# Side-chain replacements in a minibinder against an Elizabethkingia ParB/Sulfiredoxin domain protein

The target is a ParB/Sulfiredoxin domain-containing protein from Elizabethkingia.

Target sequence: MENNLNTDFYKNLIDFIKNNDHEFFTTHTKICYSIVERIHRRVLDGHGAKFGAIKVDYKNKLIVDGNHRFIAYKLAGFDFETINWSKNHCDPYRNISDFMIVTDEDWDINNEENKKYCNDDFLKDL

Starting binder: SLIEAAERAEGIAAFLKRIADALNKAKALLNDLEDEVKKASGDEELVKEVEEFVAQATSQLSYDIEKLQEYRSDLRQIARKLREEA

This is the structural model for those sequences.
């Protein structure tokens, strides 16, 4: 259960989330440290182009899909693409600065079907 | 009792994990369907319809999966608080 926090990365993650004027809203209240850290490492290793575009509802300035990728890309300084995407749901919009960072579990650990984003097997398919 | 309530919250979180895993498998199967149709069909309109359906369906499933993970985290936190009070 113990996570492998990179203390410098964790401090940067907190600072980015809490101390920036974020352009987009979210409908989620929590973000998984392990997923953000894993994507960030893979982006710095040159694999950023292998992730899909961030899905954004431009009219509402809402991230529909890609909260973890958005944060990881911003931390890495990676120039990413967005695509307009609408969802038919009514969850309340929330500020990214209000995210709680979950550090006690990796939401994708042992998820063999989710190779695309945060599985260590992602690199095995390269 | 507080311990019994904590155990129920933990049980619900475990069930939500199983649901999230099943939804991830459904996403994988939908992507497989799209790939098979693209390989087999010469009907460009049908291929486009399948691509649009799979993109919409997998996007909705991704949203649902992340919500389930949030609820699991909430339930685990509730269970910890209940055990601390007991």
């Amino acid at each position: 259960m113990e996570n492998n926090l990179n203390t410098d990365f964790y401090k940067n993650l907190i600072d980015f989330i809490k101390n920036n004027d974020h352009e987009f809203f979210t409908t989620h209240t929590k973000i998984c440290y392990s997923i953000v850290e894993r994507i960030h490492r893979r982006v710095l290793d040159g694999h950023g182009a292998k992730f899909g575009a961030i899905k954004v509802d431009y009219k509402n300035k809402l991230i529909v899909d890609g909260n973890h990728r958005f944060i990881a890309y911003k931390l890495a300084g990676f120039d990413f693409e967005t695509i307009n995407w609408s969802k038919n749901h009514c969850d309340p919009y929330r500020n990214i600065s209000d995210f709680m960072i979950v550090t006690d579990e990796d939401w994708d650990i042992n998820n063999e079907e989710n190779k695309k984003y945060c599985n260590d097997d992602f690199l095995k398919d390269l | 009792s507080l311990i019994e309530a904590a155990e129920r919250a933990e049980g619900i979180a475990a069930f939500l994990k199983r649901i999230a895993d099943a939804l991830n498998k459904a996403k994988a199967l939908l992507n497989d369907l799209e790939d098979e149709v693209k390989k087999a069909s010469g009907d460009e309109e049908l291929v486009k319809e399948v691509e649009e359906f799979v993109a919409q369906a997998t996007s909705q499933l991704s949203y649902d999966i992340e919500k389930l993970q949030e609820y699991r985290s909430d339930l685990r936190q509730i269970a910890r608080k209940l055990r601390e009070e007991a």

Nothing here was measured at the bench; all structures and effects on binding are computed predictions.

## The binder's second helix

With S59N/R72A/D74M, predicted affinity falls sharply from that of the starting design, our first parent. There, binder Ser59 hydrogen-bonds to target Trp85, while Arg72 and Asp74 form salt bridges with target Glu105 and Lys30. The variant has no reliable bound position. Removing both charges is a plausible cause, but the replacements cannot be judged separately.

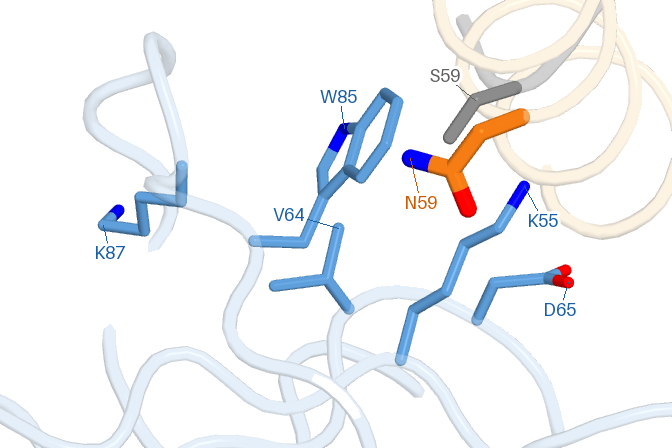
S59N near target Lys55, Asp65 and Trp85, with the old side chain gray, the new one orange and target residues blue. These views use one predicted model apiece and draw its polar contacts as dashes; the text counts only contacts that most of the models share.

Y63Q/E66I/Q69E is predicted to bind far more weakly. The parent's Tyr63 hydrogen-bonds to target Thr27 and Asp91 and lies against His28 and His89. Binder Glu66 also touches His28, and Gln69 bonds to the backbone of target Trp107. The new contacts are uncertain, though glutamine is unlikely to match tyrosine's combination of a broad ring and a polar tip.

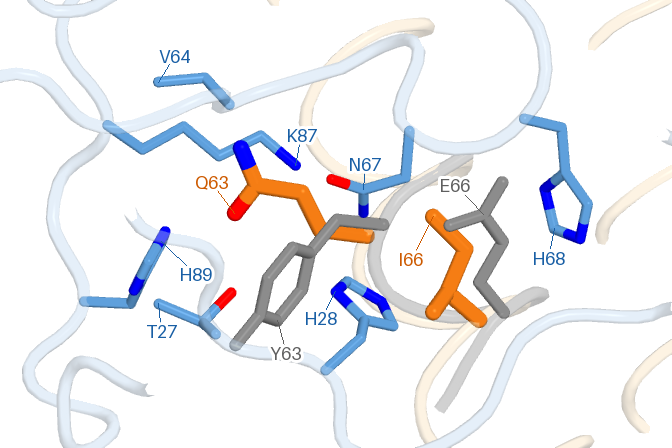
Y63Q and E66I laid onto the parent's pose, near target Thr27, His28 and His89.

The modelled interaction gets weaker with A28R/E66T/E70M. In the parent, Ala28 on helix 1 rests against target Glu113, both glutamates touch target His28, and Glu70 hydrogen-bonds to target Thr29. No dependable complex emerges, but methionine probably cannot reproduce the carboxylate's hydrogen bonds.

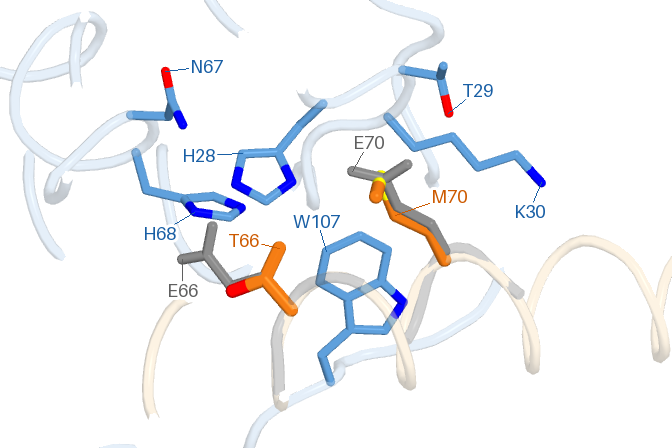
E70M and E66T beside target His28, Thr29 and Lys30.

## The flanks near target Trp85 and Glu105

A55D leaves predicted affinity about where it was. Binder Ala55 only grazes target Lys55 and Trp85, whereas aspartate pairs with the lysine and rests on the tryptophan. Other contacts shift, and the salt bridge from binder Lys67 to target Asp91 disappears, so gains and losses may cancel. The parent stays.

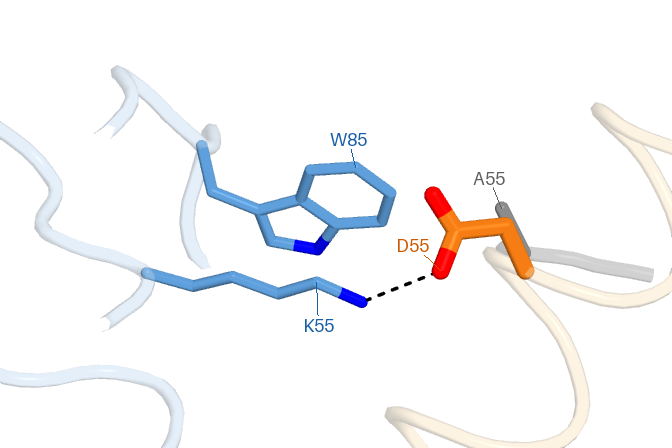
A55D beside target Lys55 and Trp85.

A55Q also makes little difference to predicted binding and is not kept. The glutamine lies against target Trp85, and its backbone hydrogen-bonds to target Lys55. Taken with aspartate, this suggests that extra contact at this edge is worth little.

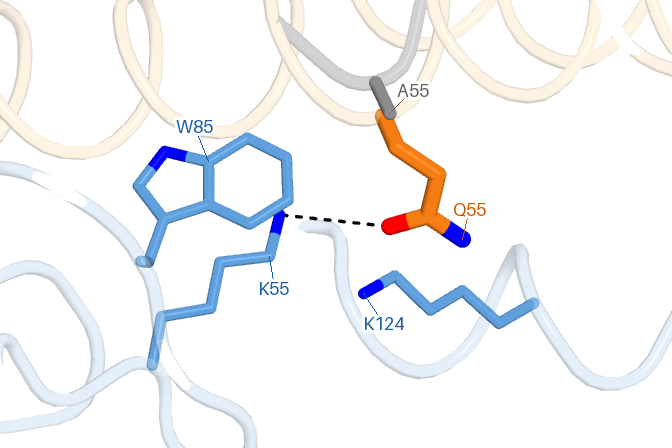
A55Q with target Lys55, Trp85 and Lys124.

E70L/R72H/S73Y is predicted to diminish binding. The parent's Glu70, Arg72 and Ser73 make polar contacts with target Thr29, Glu105 and Lys30, respectively. The variant's placement is unresolved. Leucine's side chain cannot hydrogen-bond, histidine is mostly neutral and tyrosine is much bulkier than serine, so any of them could contribute.

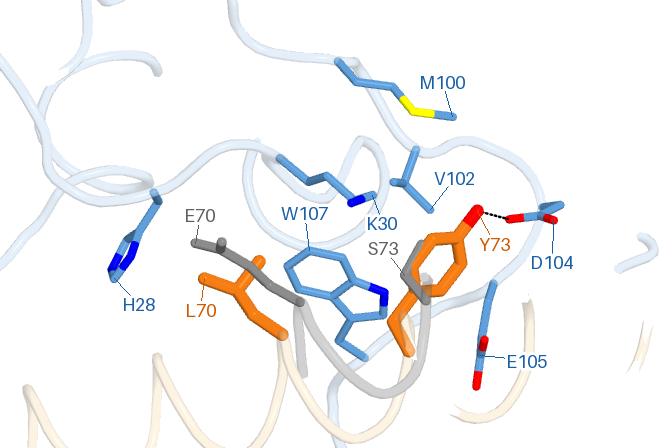
S73Y and E70L near target His28, Lys30 and Val102.

Predicted affinity holds steady with R76H, and the parent is retained. Binder Arg76 forms salt bridges with target Asp104 and Glu105, while histidine hardly reaches Glu105. These ion pairs seem dispensable, perhaps because water competes well for charges at the rim of an interface.

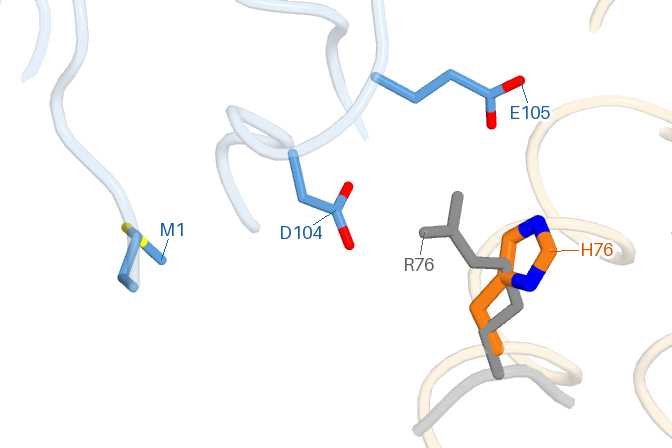
R76H beside target Asp104 and Glu105.

For Q56G/D74Y/R76D, predicted affinity falls. The parent's Gln56 only brushes target Trp85, Asp74 pairs with target Lys30, and Arg76 faces the acidic pair just described. Without a trustworthy complex, the reasons are conjecture: glycine may loosen the helix, tyrosine gives up a charge pair, and aspartate may be repelled where histidine is tolerated.

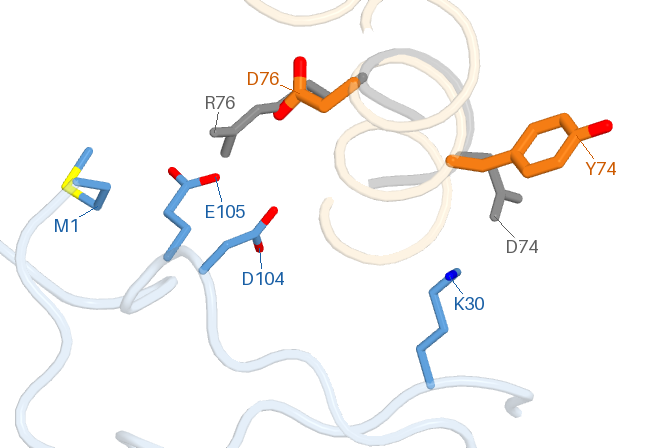
R76D and D74Y with target Lys30, Asp104 and Glu105.

## Between target His28 and Trp107

E66H is predicted to bind much more tightly and becomes the parent. Binder Glu66 touches only target His28. Histidine contacts both His28 and Trp107 and hydrogen-bonds to the backbone of target Lys30. Nearby, binder Glu70 gains a hydrogen bond to His28, while Tyr63 loses its bond to target Thr27. A ring that can also hydrogen-bond appears to suit this site, where aromatic side chains flank an accessible stretch of backbone.

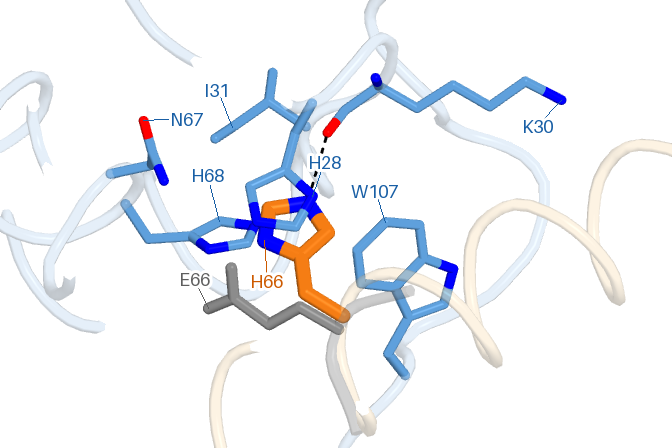
E66H among target His28, Lys30 and Trp107.

H66S/D74T/R80V makes the modelled interaction much weaker. It removes the binder's new ring along with the charges that pair Asp74 with target Lys30 and Arg80 with target Asp104. The variant cannot be placed with confidence, but serine is probably too short to span the site as histidine does.

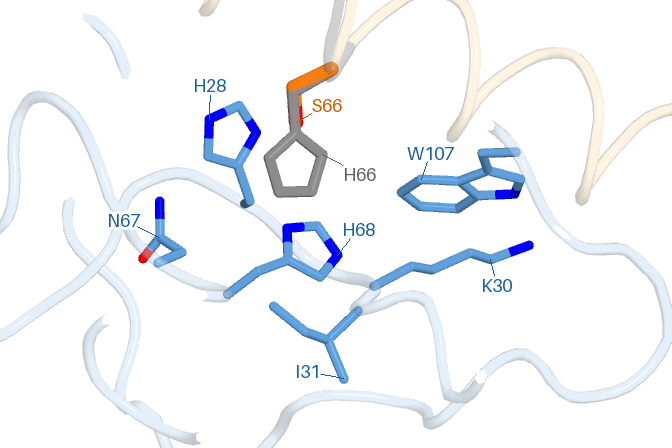
H66S superimposed on the parent's pose, with target His28, Lys30 and Trp107.

Predicted affinity drops with A55S/H66D/S73H. Binder Ser55 adds a hydrogen bond to target Lys55, and His73 trades serine's bond to target Lys30 for wider packing that includes Met100 and Val102. Binder Asp66 scarcely touches target His28 and Trp107 and lacks the backbone bond. That loss is a likely contributor, given how glutamate compares with histidine here.

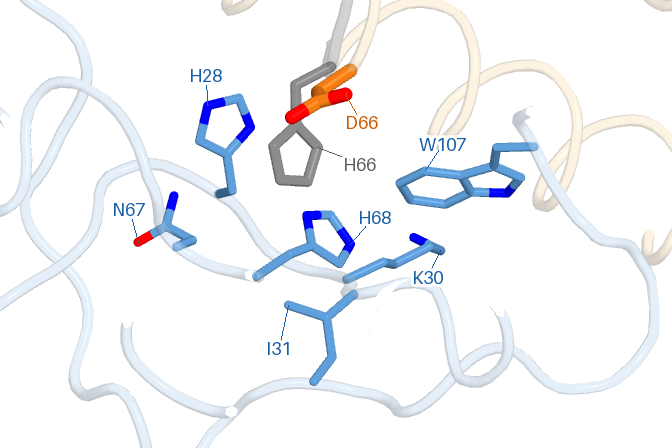
H66D near target His28, His68 and Trp107.

Q69I is predicted to bind more weakly. Isoleucine still lies against target Trp107 but cannot make glutamine's hydrogen bond to its backbone, and binder Arg76 also loses its salt bridge to target Asp104. Hydrophobic contact alone seems insufficient beside this tryptophan.

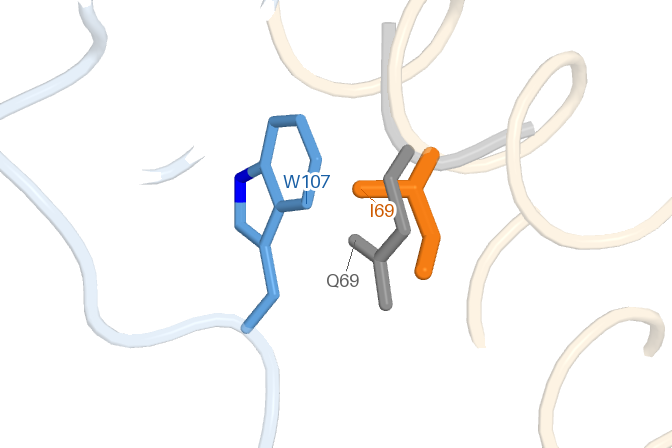
Q69I against target Trp107.

## The target loops around Thr29 and Asn88

With K25H/Q60L/E70T, predicted affinity falls steeply. The parent's Lys25 touches target Glu113, Gln60 hydrogen-bonds to target Asn88, and Glu70 bonds to target His28 and the backbone of Thr29 and Lys30. No clear binding arrangement is found. Threonine probably lacks the reach for glutamate's network, although the other replacements may matter too.

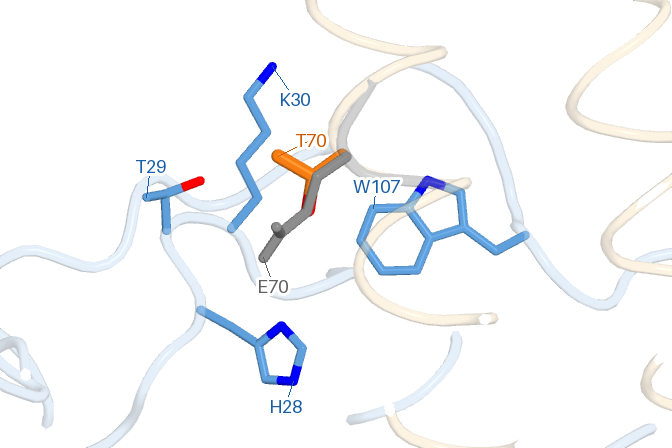
E70T overlaid on the parent's pose, beside target His28, Thr29 and Lys30.

S59T/Q60D/Q69Y is predicted to boost binding, and all three replacements join His66 in the new parent. Binder Thr59 exchanges serine's hydrogen bond to target Trp85 for one to Lys55 and packs against both. Asp60 keeps the bond to target Asn88. Tyr69 preserves both packing and backbone bonding at target Trp107, now with an aromatic ring. Binder Tyr63 also regains its bond to target Thr27. Added packing with polar contacts maintained could explain the gain, but no single replacement can be credited.

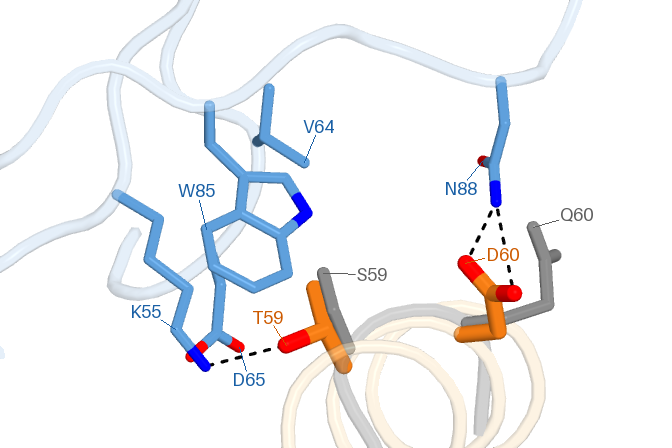
S59T and Q60D near target Lys55, Trp85 and Asn88.

## Target Lys30 and the surrounding surface

The modelled interaction gets far weaker with S73E. Binder Ser73 touches and hydrogen-bonds to target Lys30, so glutamate might look like a natural partner, yet the variant has no convincing docked position. The longer acid may crowd the site or be repelled by target Asp104 and Glu105, though no contacts are available to confirm this.

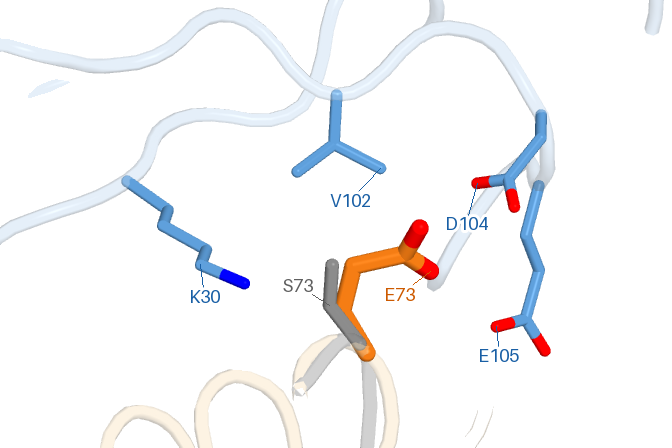
S73E placed on the parent's pose, with target Lys30, Asp104 and Glu105.

Q56I/Y63K/R76H is predicted to diminish binding greatly. In the parent, Gln56 rests on target Trp85, Tyr63 engages target Thr27, His28, His89 and Asp91, and Arg76 pairs with target Glu105. The new geometry is uncertain. Since R76H alone changes little in an earlier parent, losing the tyrosine is the leading suspect, though Q56I is untested by itself.

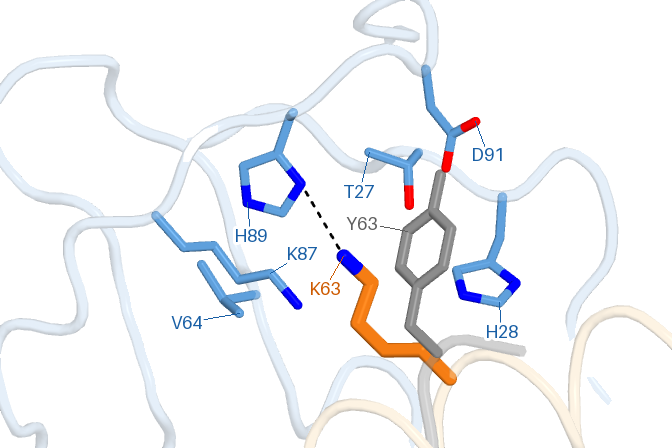
Y63K among target Thr27, His28, His89 and Asp91.

A28L/Y69R/R72V lowers predicted affinity. Binder Leu28 adds contact with target Tyr117, and Arg69 gains a salt bridge to target Asp108. However, Arg69 lacks tyrosine's bond to the Trp107 backbone, and Val72 gives up the salt bridge to target Glu105. The new contacts apparently fail to make up for the lost ones.

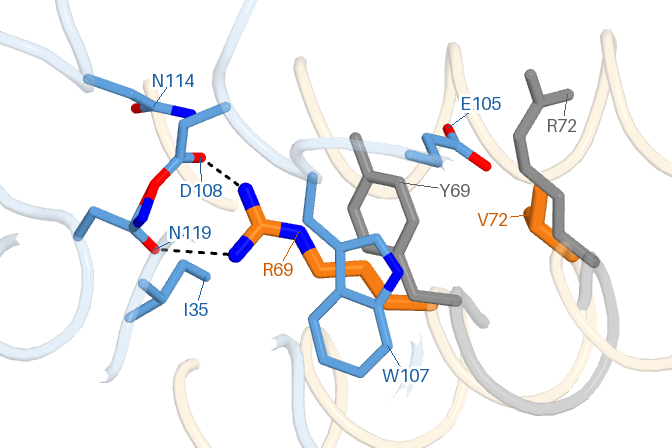
Y69R and R72V near target Glu105, Trp107 and Asp108.

On its own, Y69I weakens the modelled interaction. Packing against target Trp107 survives, but the backbone hydrogen bond goes, as does some packing by binder Ala28 and Arg76. Isoleucine thus trails both glutamine and tyrosine, which points to the bond they share as the useful feature.

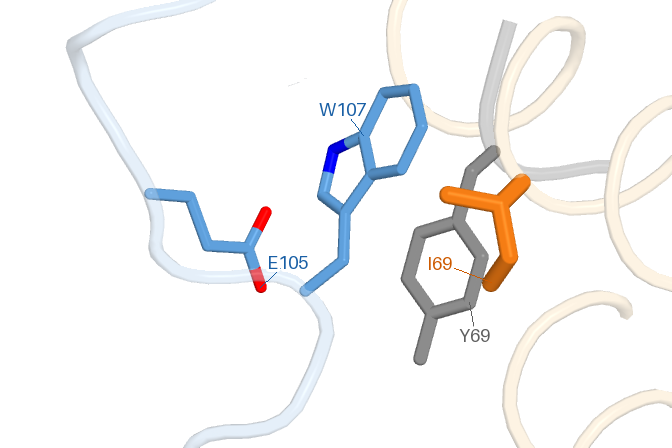
Y69I beside target Glu105 and Trp107.

E70F is predicted to bind much more weakly. Phenylalanine contacts target His28, Lys30 and Trp107 but makes none of glutamate's hydrogen bonds. Binder His66 and Lys67 also lose their bonds to the target backbone at Lys30 and Thr27. The ring probably covers polar groups without satisfying them and disturbs its neighbors as well.

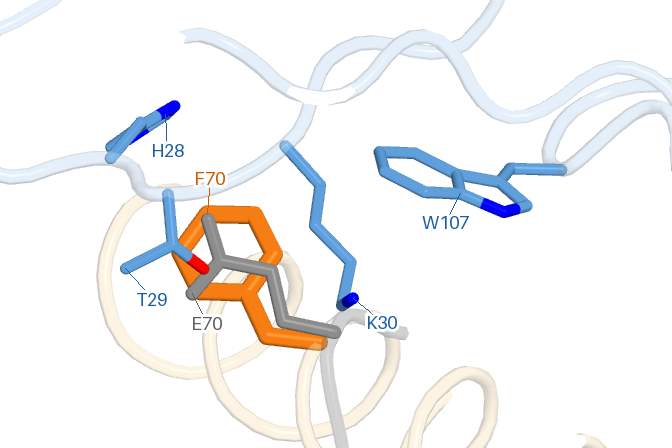
E70F with target His28, Thr29, Lys30 and Trp107.

## The whole interface

The best design carries S59T/Q60D/E66H/Q69Y. Its interface is modelled with confidence, and it is predicted to bind far more tightly than the start.

Final sequence: SLIEAAERAEGIAAFLKRIADALNKAKALLNDLEDEVKKASGDEELVKEVEEFVAQATTDLSYDIHKLYEYRSDLRQIARKLREEA

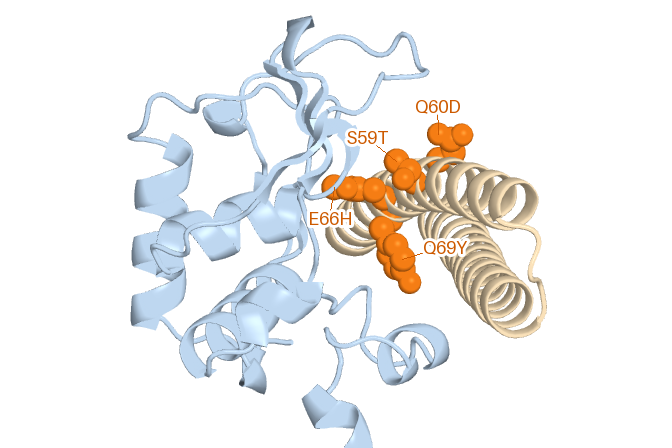
The final complex, with the target pale blue, the binder pale orange and side chains that differ from the start as orange spheres.

The predictions favor a helix whose side chains both pack and hydrogen-bond along target Thr27 to Lys30 and at Trp107. The clearest preferences on the binder are histidine at 66, glutamate at 70, and a residue at 69 that bonds to the Trp107 backbone, such as tyrosine or glutamine. A small serine suits position 73. Tyr63 looks important too, although it is only changed in combination.

Around that center, binder Thr59 and Asp60 are favored as a set with Tyr69. Arg72 and Asp74 complement target Glu105 and Lys30 and seem worth keeping, while position 55 tolerates aspartate or glutamine and position 76 tolerates histidine. The predictions argue against acids at 66, glutamate at 73, and hydrophobic replacements at 69 or 70 that give up hydrogen bonds to the target's backbone.